# Side chains at a nanobody–nucleotidyltransferase interface

The starting design is a 121-residue nanobody set against a nucleotidyltransferase from the Bacteroidota/Chlorobiota group.

Target: MDKKYALNIAKRFSAEIKNIISAENVILFGSYAKGNYHKWSDIDIAIIVKNSNFDYFDIYKKLGAITLKLDTRIEPIIMDRTKDYSGFIESIKKEGIVIRS

Starting nanobody: QVQLVESGGGLVQAGGSLRLSCAASGYTERRAWYGWFRQAPGKEREGVAAMRRNSDFTLYADSVKGRFTISRDKGKNTVYLQMDSLKPEDTATYYCAAFRLAHPFSAHSQWGQGTQVTVSS

Modelled complex:
């Protein structure tokens, strides 16, 4: 599996989550975005939302069901843009690949 | 392989506080989530709080937001759960886990033995 394949999986994941969560941005980051992946690497996908008026564990359960259909290496991370993650969102936007819905 | 050892559970009155600790050994995965799950009698195990190992990224179940705080000691590979304003409904066995957030019950997840927290009226 290569970076081009991971991008395709990330695009399919982005399309599948539209009915579960209203994402402002979907960004592939981590080892696949950087190109230093190996066969056991997670496919890290950031889901940036305007607010988190939902239970995180409930939403992650639904996201998990989607990853079972697509690729179980997908590691989704939901981030509320109104919260402070010590620059993590900025780092992901700088170093990642924007997928969008 | 990760070994997880919980401590700090006990009996406390409603409104009180407890601090749970989870010492992790043998862990080498940098993107792993650490966190706490709980299981009350007759209920399924549910997520309480989670923290990404190599960042300050944390998340909480709605039922504990503002009352519980997950943290870590970077030097000792130890994860803590500070539980304040405890309620009788917080009574459960609390499990420390190293897991993937979307698949917490997969075969790759590792669990401690659990520590009992009992909150009396």
């Amino acid at each position: 599996m290569d970076k081009k394949y991971a991008l395709n999986i990330a695009k399919r994941f982005s399309a599948e989550i539209k009915n579960i969560i209203s994402a402002e941005n979907v960004i592939l980051f981590g080892s696949y975005a950087k190109g230093n992946y190996h066969k056991w690497s997670d496919i890290d996908i950031a889901i940036i939302v305007k607010n988190s008026n939902f239970d995180y564990f409930d939403i992650y359960k639904k996201l998990g069901a989607i990853t079972l259909k697509l690729d179980t290496r997908i590691e989704p991370i939901i981030m509320d843009r109104t919260k402070d993650y010590s620059g993590f969102i900025e780092s992901i936007k700088k170093e990642g690949i924007v997928i969008r819905s | 392989q990760v070994q997880l050892v919980e401590s700090g559970g006990g009996l406390v009155q409603a409104g009180g506080s407890l601090r749970l600790s989870c010492a992790a050994s043998g862990y080498t995965e940098r993107r792993a989530w650490y966190g706490w799950f709980r299981q009350a009698p007759g209920k399924e195990r549910e997520g309480v709080a989670a923290m990404r190992r190599n960042s300050d990224f944390t998340l909480y179940a709605d039922s504990v937001k503002g009352r519980f705080t997950i943290s870590r000691d970077k030097g000792k590979n130890t994860v803590y759960l500070q539980m304040d304003s405890l309620k009788p409904e917080d009574t459960a066995t609390y499990y420390c886990a190293a897991f993937r957030l979307a698949h917490p019950f997969s075969a790759h997840s590792q669990w401690g033995q659990g520590t009992q927290v009992t909150v009396s009226s």

Numbering runs sequentially along each chain, with no antibody scheme. All structures and changes in binding here are computed, not measured.

The binder's Arg31 (CDR1) and Arg100 (CDR3) reach the target's acidic Asp42, Asp44 and Glu75. CDR2 and the neighboring framework lie against the target's Asp55, Tyr56, Phe57, Tyr60, Ile77, Met79 and Tyr85, while CDR3 also meets the helix bearing Gly64, Thr67 and Leu68. Each variant is built on and compared with the best design so far, the template.

## Asp56Asn/Leu59Trp/Leu101Asn

The binder's Asp56 grazes target Ser86, Leu59 rests on target Tyr56, Phe57 and Tyr60, and Leu101 also meets Tyr60. What happens when all three change?

Predicted affinity is far lower. The model cannot place this variant reliably, so there are no new contacts to interpret and no single swap to blame.

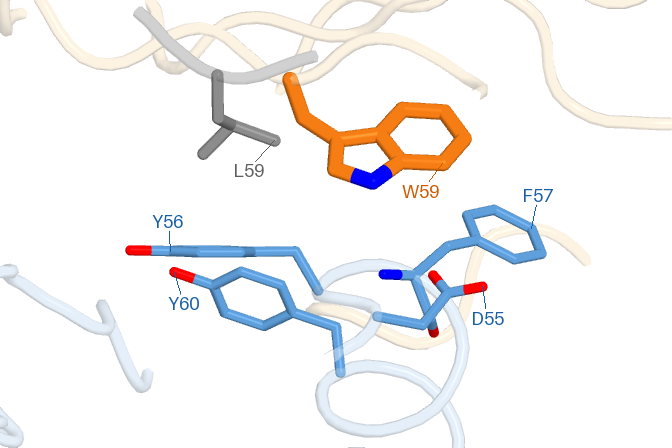
Leu59Trp near target Tyr56, Phe57 and Tyr60, with the old side chain gray, the new one orange and target residues blue. Only one of the repeated predictions is pictured each time, with dashes for its possible hydrogen bonds; some don't hold up in repeat predictions, and the text doesn't count them.

## Phe57Tyr

The binder's Phe57, in CDR2, lies against target Ile77, Met79 and Tyr85. What does an added hydroxyl do?

The score is essentially unchanged, and the template stays. Tyrosine hydrogen-bonds to the target's Ile78 backbone and trades Tyr85 for Phe88. Elsewhere, binder Arg52 gains a salt bridge while Arg31 loses one, so gains and losses may cancel.

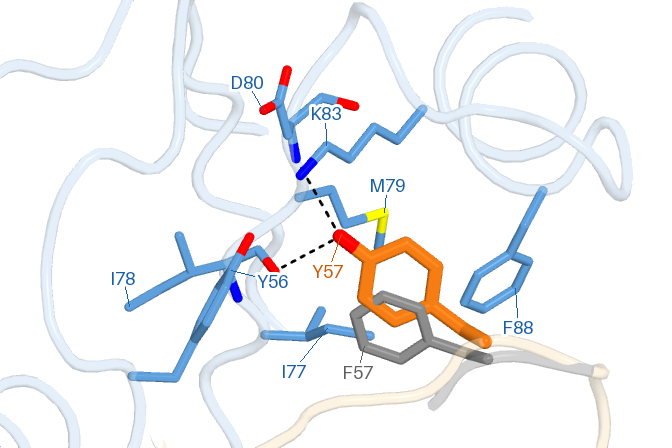
Phe57Tyr beside target Ile77, Ile78, Met79 and Phe88.

## His103Leu

His103, in CDR3, touches target Gly64 and Leu68 and hydrogen-bonds to Thr67. How does leucine compare?

Predicted affinity is much higher, and this becomes the template. Leucine gives up the hydrogen bond, keeps Gly64 and Leu68, and adds Thr72. A compact nonpolar side chain probably suits this helix face, where glycine leaves room for close approach.

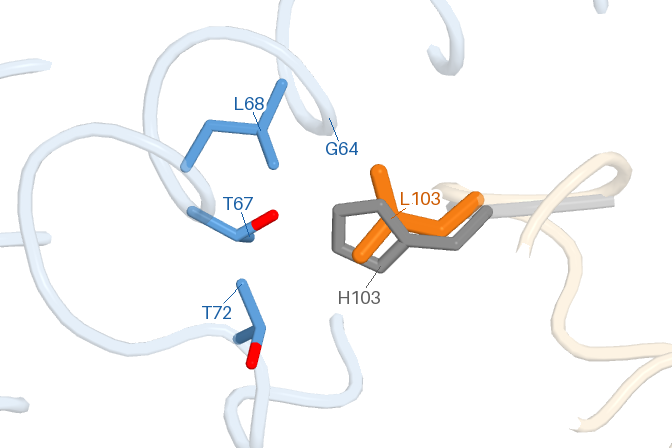
His103Leu with target Gly64, Thr67, Leu68 and Thr72.

## Phe57Tyr with Leu103 in place

The binder's Phe57 still contacts target Ile77, Met79 and Tyr85. How does tyrosine fare in this setting?

It is inferior by the score. The bond to the target's Ile78 backbone forms again, but only Met79 remains as a packing partner. The hydrogen bond apparently does not repay the lost nonpolar contact.

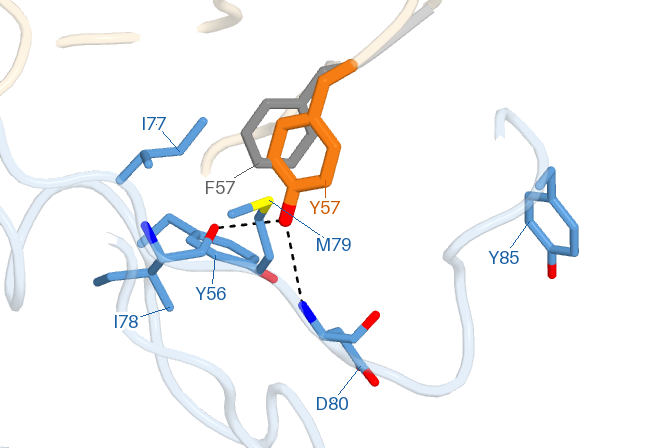
Phe57Tyr among target Ile77, Ile78, Met79 and Tyr85.

## Trp33Gln/Phe57Leu/Leu101Ile

The binder's Trp33 brushes target Glu75, its Phe57 covers the Ile77 patch, and Leu101 meets target Tyr60. What follows from replacing two aromatics and reshaping a leucine?

Predicted affinity is lower. Gln33 remains marginal and Ile101 touches target Phe57 and Tyr60, but Leu57 makes no lasting contact. Losing that ring may be the cost, though the swaps are not separated.

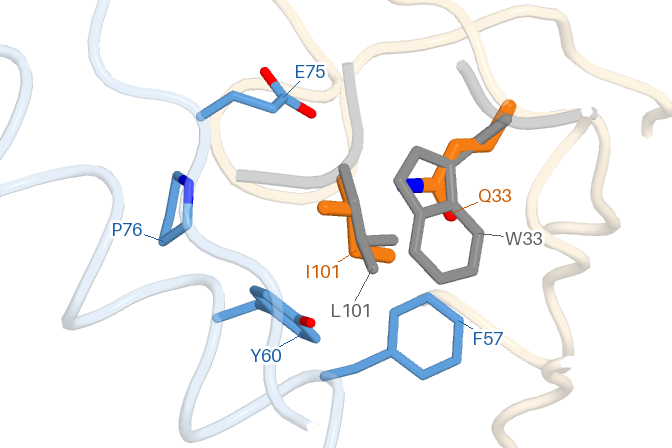
Leu101Ile and Trp33Gln near target Phe57, Tyr60 and Glu75.

## Phe57His/Leu59Tyr/Leu103Asp

The binder's Phe57 sits on the Ile77 patch, Leu59 on target Tyr56 and Phe57, and Leu103 on target Gly64, Leu68 and Thr72. How do more polar residues perform?

The variant is far inferior by the score. His57 bonds to target Asp84 and Tyr59 to the Ile78 backbone, but Asp103 leaves the helix. Burying a carboxylate against nonpolar surface is costly, which could explain part of the decline.

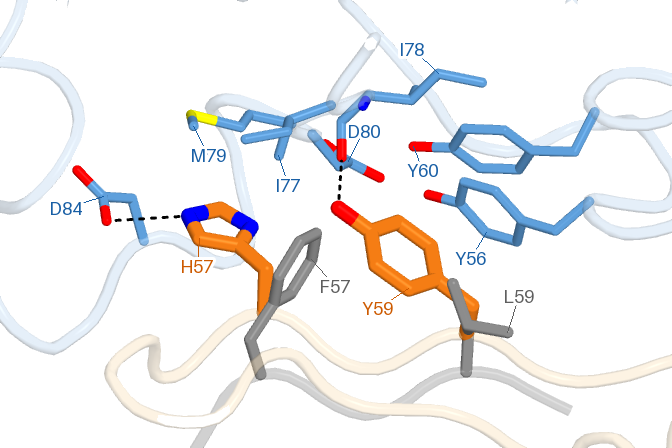
Phe57His and Leu59Tyr near target Tyr56, Tyr60, Ile78, Met79 and Asp84.

## Phe57Tyr/Ala102Ser/Leu103Gln

Here the binder's Phe57 on the Ile77 patch changes along with Ala102, on target Pro76, and Leu103, on the helix. What do three new hydrogen-bonding groups bring?

Predicted affinity is much lower. Each finds a target partner: Tyr57 the Ile78 backbone, Ser102 Glu75, and Gln103 Thr67. Yet the leucine's packing is gone, and bonds that merely replace those to water may offer little compensation.

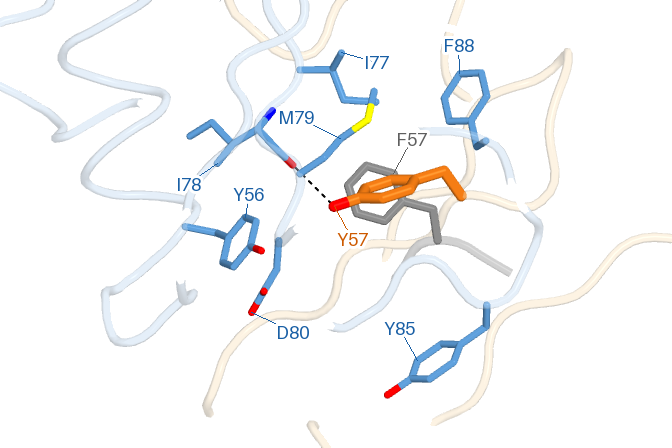
Phe57Tyr with target Ile77, Ile78, Met79 and Phe88.

## Arg52Phe/Arg100His/Leu101Asn

The binder's Arg52 skims target Ile77 and Phe88. Arg100 pairs with target Glu75 and bonds to the Thr72 and Ile74 backbone, while Leu101 touches Tyr60. Where do these swaps lead?

They lead to a design far inferior by the score. Phe52 settles on Ile77 and Asn101 bonds to Thr72 and Glu75, but His100 scarcely reaches the acids. The missing salt bridge is one plausible contributor.

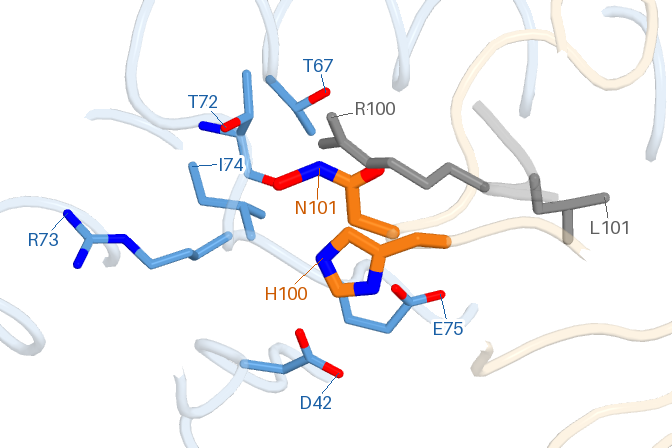
Leu101Asn and Arg100His near target Asp42, Thr72, Ile74 and Glu75, with the old binder laid onto the new pose.

## Phe105Gly

Phe105, in CDR3, has no persistent target contact. What happens without its side chain?

Predicted affinity is lower. Glycine makes no contact either, so the interface offers no explanation. The ring may support the loop, or glycine may make it too flexible.

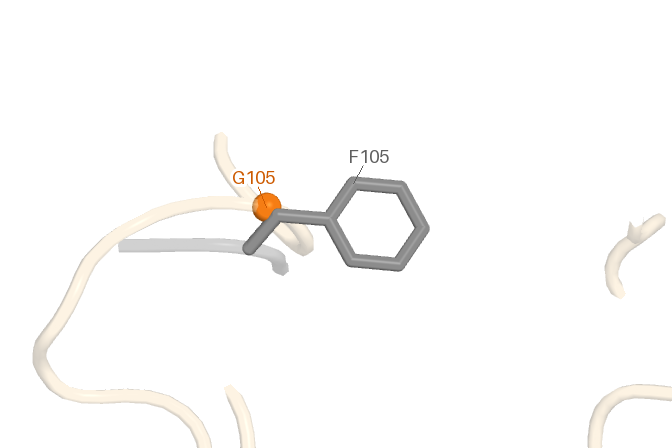
Phe105Gly, with no target residue close enough to draw.

## Ala32Arg/Phe57Tyr/Pro104Met

The binder's Ala32 and Pro104 have no stable hold on the target, while its Phe57 contacts Ile77, Met79 and Tyr85. How does this combination compare?

It is superior by the score, and all three swaps enter the template. In a shifted pose, Arg32 forms salt bridges to target Asp42 and Asp44, and Met104 reaches target Phe57. Tyr57 packs against target Tyr60, Ile77, Ile78 and Tyr85, hydrogen-bonding to Tyr60 and the Ile78 backbone. Two idle positions now engage, a likely benefit, although the credit cannot be divided.

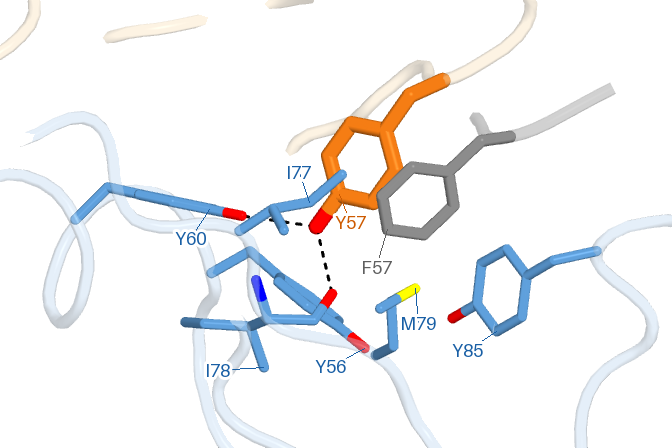
Phe57Tyr among target Tyr60, Ile77, Ile78 and Tyr85.

## Arg32His

The binder's Arg32 bridges to target Asp42 and Asp44 and leans on Glu75. What does histidine do here?

Predicted affinity is lower. Histidine hydrogen-bonds to Asp42, but both salt bridges vanish. Being shorter and mostly neutral, it seems less suited to this acidic cluster.

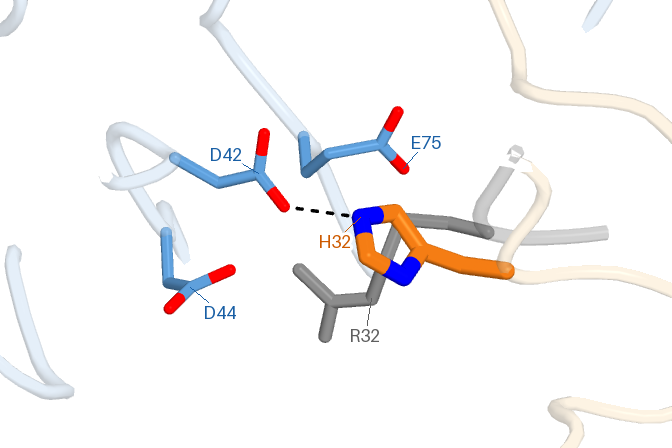
Arg32His facing target Asp42, Asp44 and Glu75.

## Leu59Gly

Leu59, in CDR2, lies against the target's Tyr56, Phe57 and Tyr60. How does the design respond to glycine?

By the score, it is inferior. Glycine only grazes Tyr56, and the binder's Tyr57 moves off Tyr60. Leucine probably fills space among those rings that glycine leaves empty.

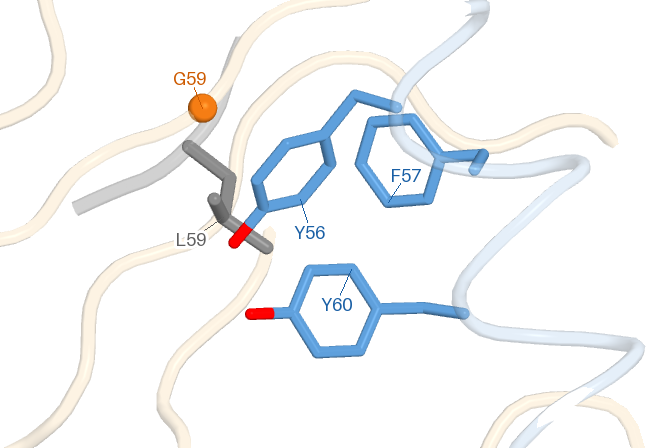
Leu59Gly beside target Tyr56, Phe57 and Tyr60.

## Arg32Lys/Ala50Ile/Arg100Gly

The binder's Arg32 pairs with target Asp42 and Asp44, Ala50 touches target Phe57, and Arg100 pairs with Asp42 and Glu75. What is the joint effect of these swaps?

Predicted affinity is lower. The pose moves, Lys32 merely rests against Glu75, and neither Ile50 nor Gly100 holds a contact. The lost salt bridges are a likely cause, though Ile50 may contribute.

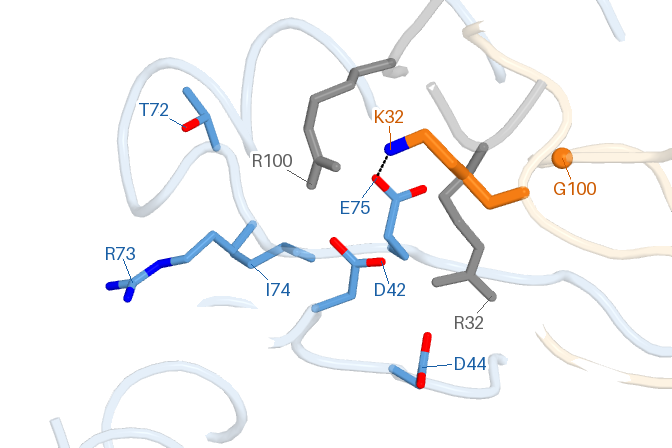
Arg32Lys and Arg100Gly near target Asp42, Asp44 and Glu75.

## Leu101Met

The binder's Leu101 touches target Tyr60, Leu63, Gly64 and Pro76, and its backbone bonds to Glu75. How does an unbranched chain compare?

The score hardly moves, so leucine stays. Methionine retains only Tyr60 and the backbone bond, which may be the contacts that count here.

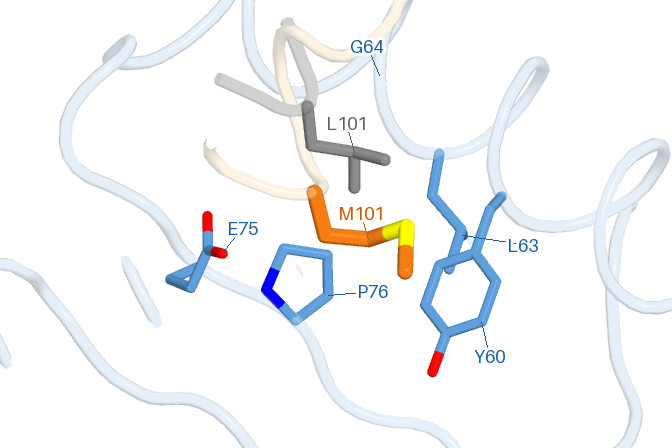
Leu101Met among target Tyr60, Leu63, Gly64, Glu75 and Pro76.

## Arg100Lys

The binder's Arg100 forms salt bridges with target Asp42 and Glu75 and bonds to the Thr72 backbone. What changes with lysine?

Predicted affinity is about level, and arginine is retained. Lysine reproduces all these interactions, suggesting that a positive charge on a long chain suffices.

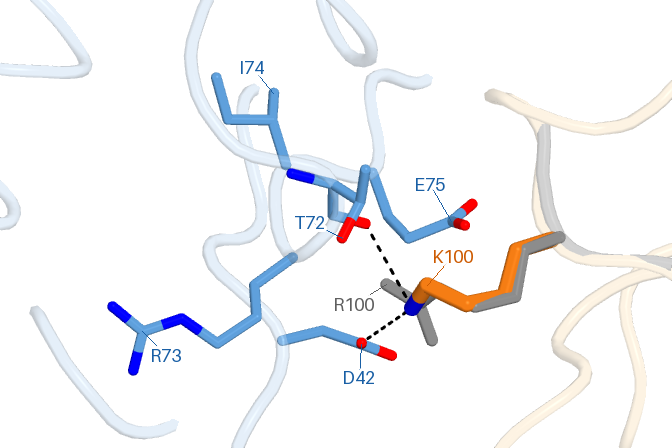
Arg100Lys with target Asp42, Thr72 and Glu75.

## Arg30Met

Arg30, in CDR1, rests on target Trp40. What does removing its charge do?

The two designs are comparable by the score, and the template stands. Methionine rests on Trp40 too, so this contact probably needs no charge.

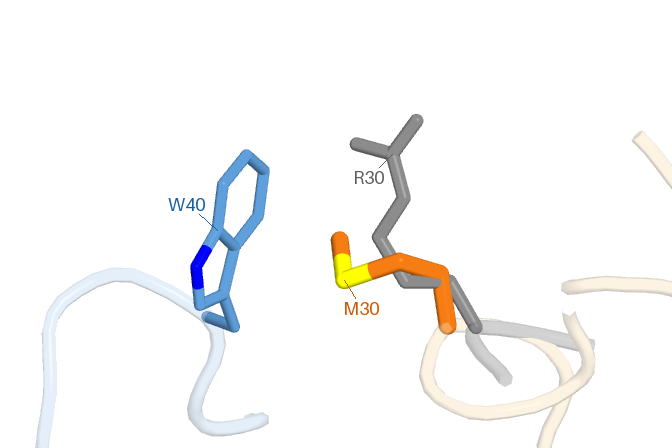
Arg30Met against target Trp40.

## Arg100Trp

The binder's Arg100 still engages target Asp42, Glu75 and the Thr72 backbone. How does a large aromatic fare?

Predicted affinity is lower. Tryptophan only brushes Thr72, and binder Arg32 also loses its bridge to Asp44. Set beside the lysine result, this points to charge mattering more than bulk.

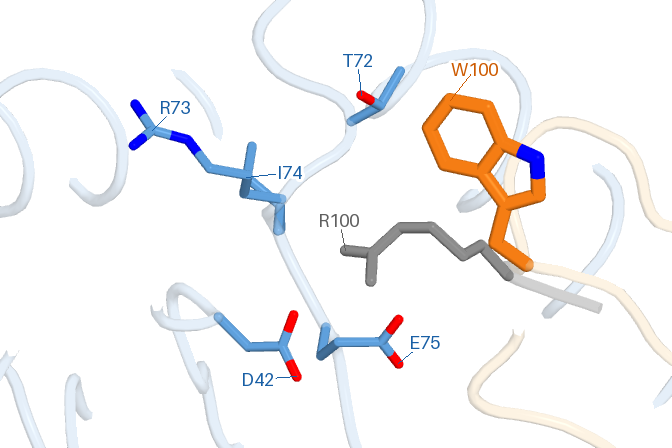
Arg100Trp near target Asp42, Thr72 and Glu75.

## Phe99Leu

Phe99, in CDR3, makes no sustained target contact. What does leucine change?

The variant is superior by the score and becomes the template. Leu99 also stays off the target. Elsewhere, binder Arg30 trades Trp40 for a salt bridge to Asp42, Trp33 trades Tyr60 for Ile77, and Tyr57 gains Met79. The loops may settle differently, but these exchanges do not clearly explain the gain.

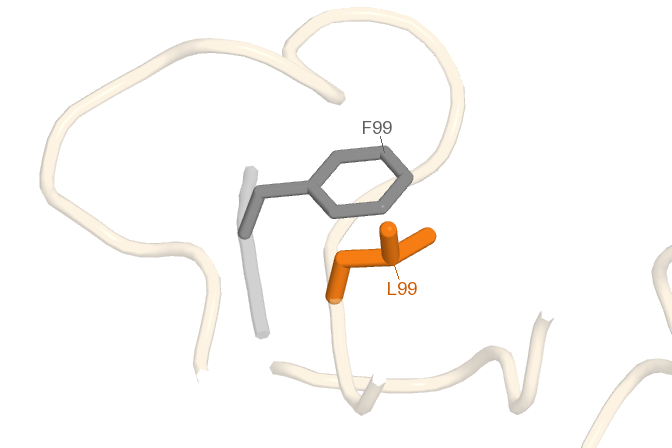
Phe99Leu, with no target residue near enough to show.

## Leu103Phe

The binder's Leu103 sits against target Gly64 and Leu68. What happens with a larger nonpolar residue?

Predicted affinity is far lower. The pose shifts, phenylalanine lands on target Tyr56, Phe57 and Tyr60, and binder Tyr57 loses Ile78 and Tyr85. The ring is probably too large for leucine's site.

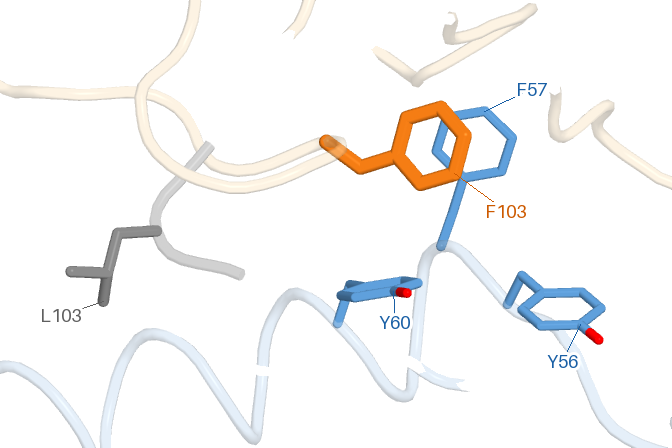
Leu103Phe near target Tyr56, Phe57 and Tyr60, with the old binder laid onto the new pose.

## What the predictions favor

The best design carries Ala32Arg/Phe57Tyr/Phe99Leu/His103Leu/Pro104Met. Its interface is confidently modelled, and its predicted affinity is far higher than that of the start.

Its sequence: QVQLVESGGGLVQAGGSLRLSCAASGYTERRRWYGWFRQAPGKEREGVAAMRRNSDYTLYADSVKGRFTISRDKGKNTVYLQMDSLKPEDTATYYCAALRLALMFSAHSQWGQGTQVTVSS

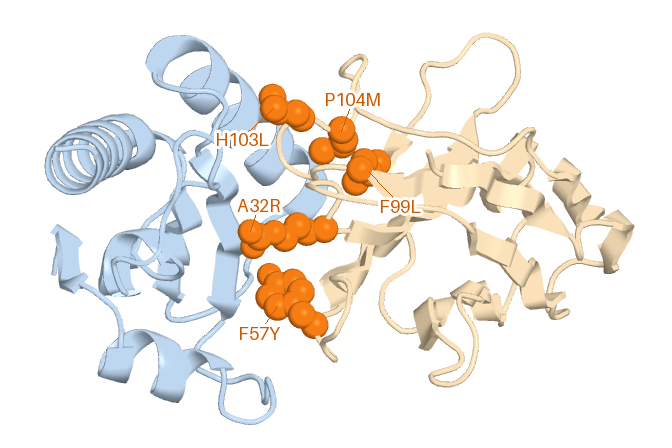
The whole final complex, with the target pale blue, the binder pale orange and side chains that differ from the start as orange spheres.

At the target's acidic Asp42, Asp44 and Glu75, the predictions favor long, positively charged side chains: arginine at binder position 32, and arginine or lysine at 100. Against target Gly64 and Leu68, they favor leucine at 103, the largest gain from a single swap.

The target's aromatic Tyr56, Phe57 and Tyr60 take nonpolar partners, supplied by binder Leu59, Leu101 and Met104, with methionine also tolerated at 101. The target's Ile77, Met79 and Tyr85 appear to suit an aromatic ring at binder position 57, though tyrosine there never improves the score on its own. Away from the interface, the model prefers leucine at 99.

The predictions argue against glycine at binder positions 59 and 105, histidine at 32, tryptophan at 100, and either histidine or phenylalanine at 103. More broadly, they discourage giving up nonpolar packing in exchange for hydrogen bonds.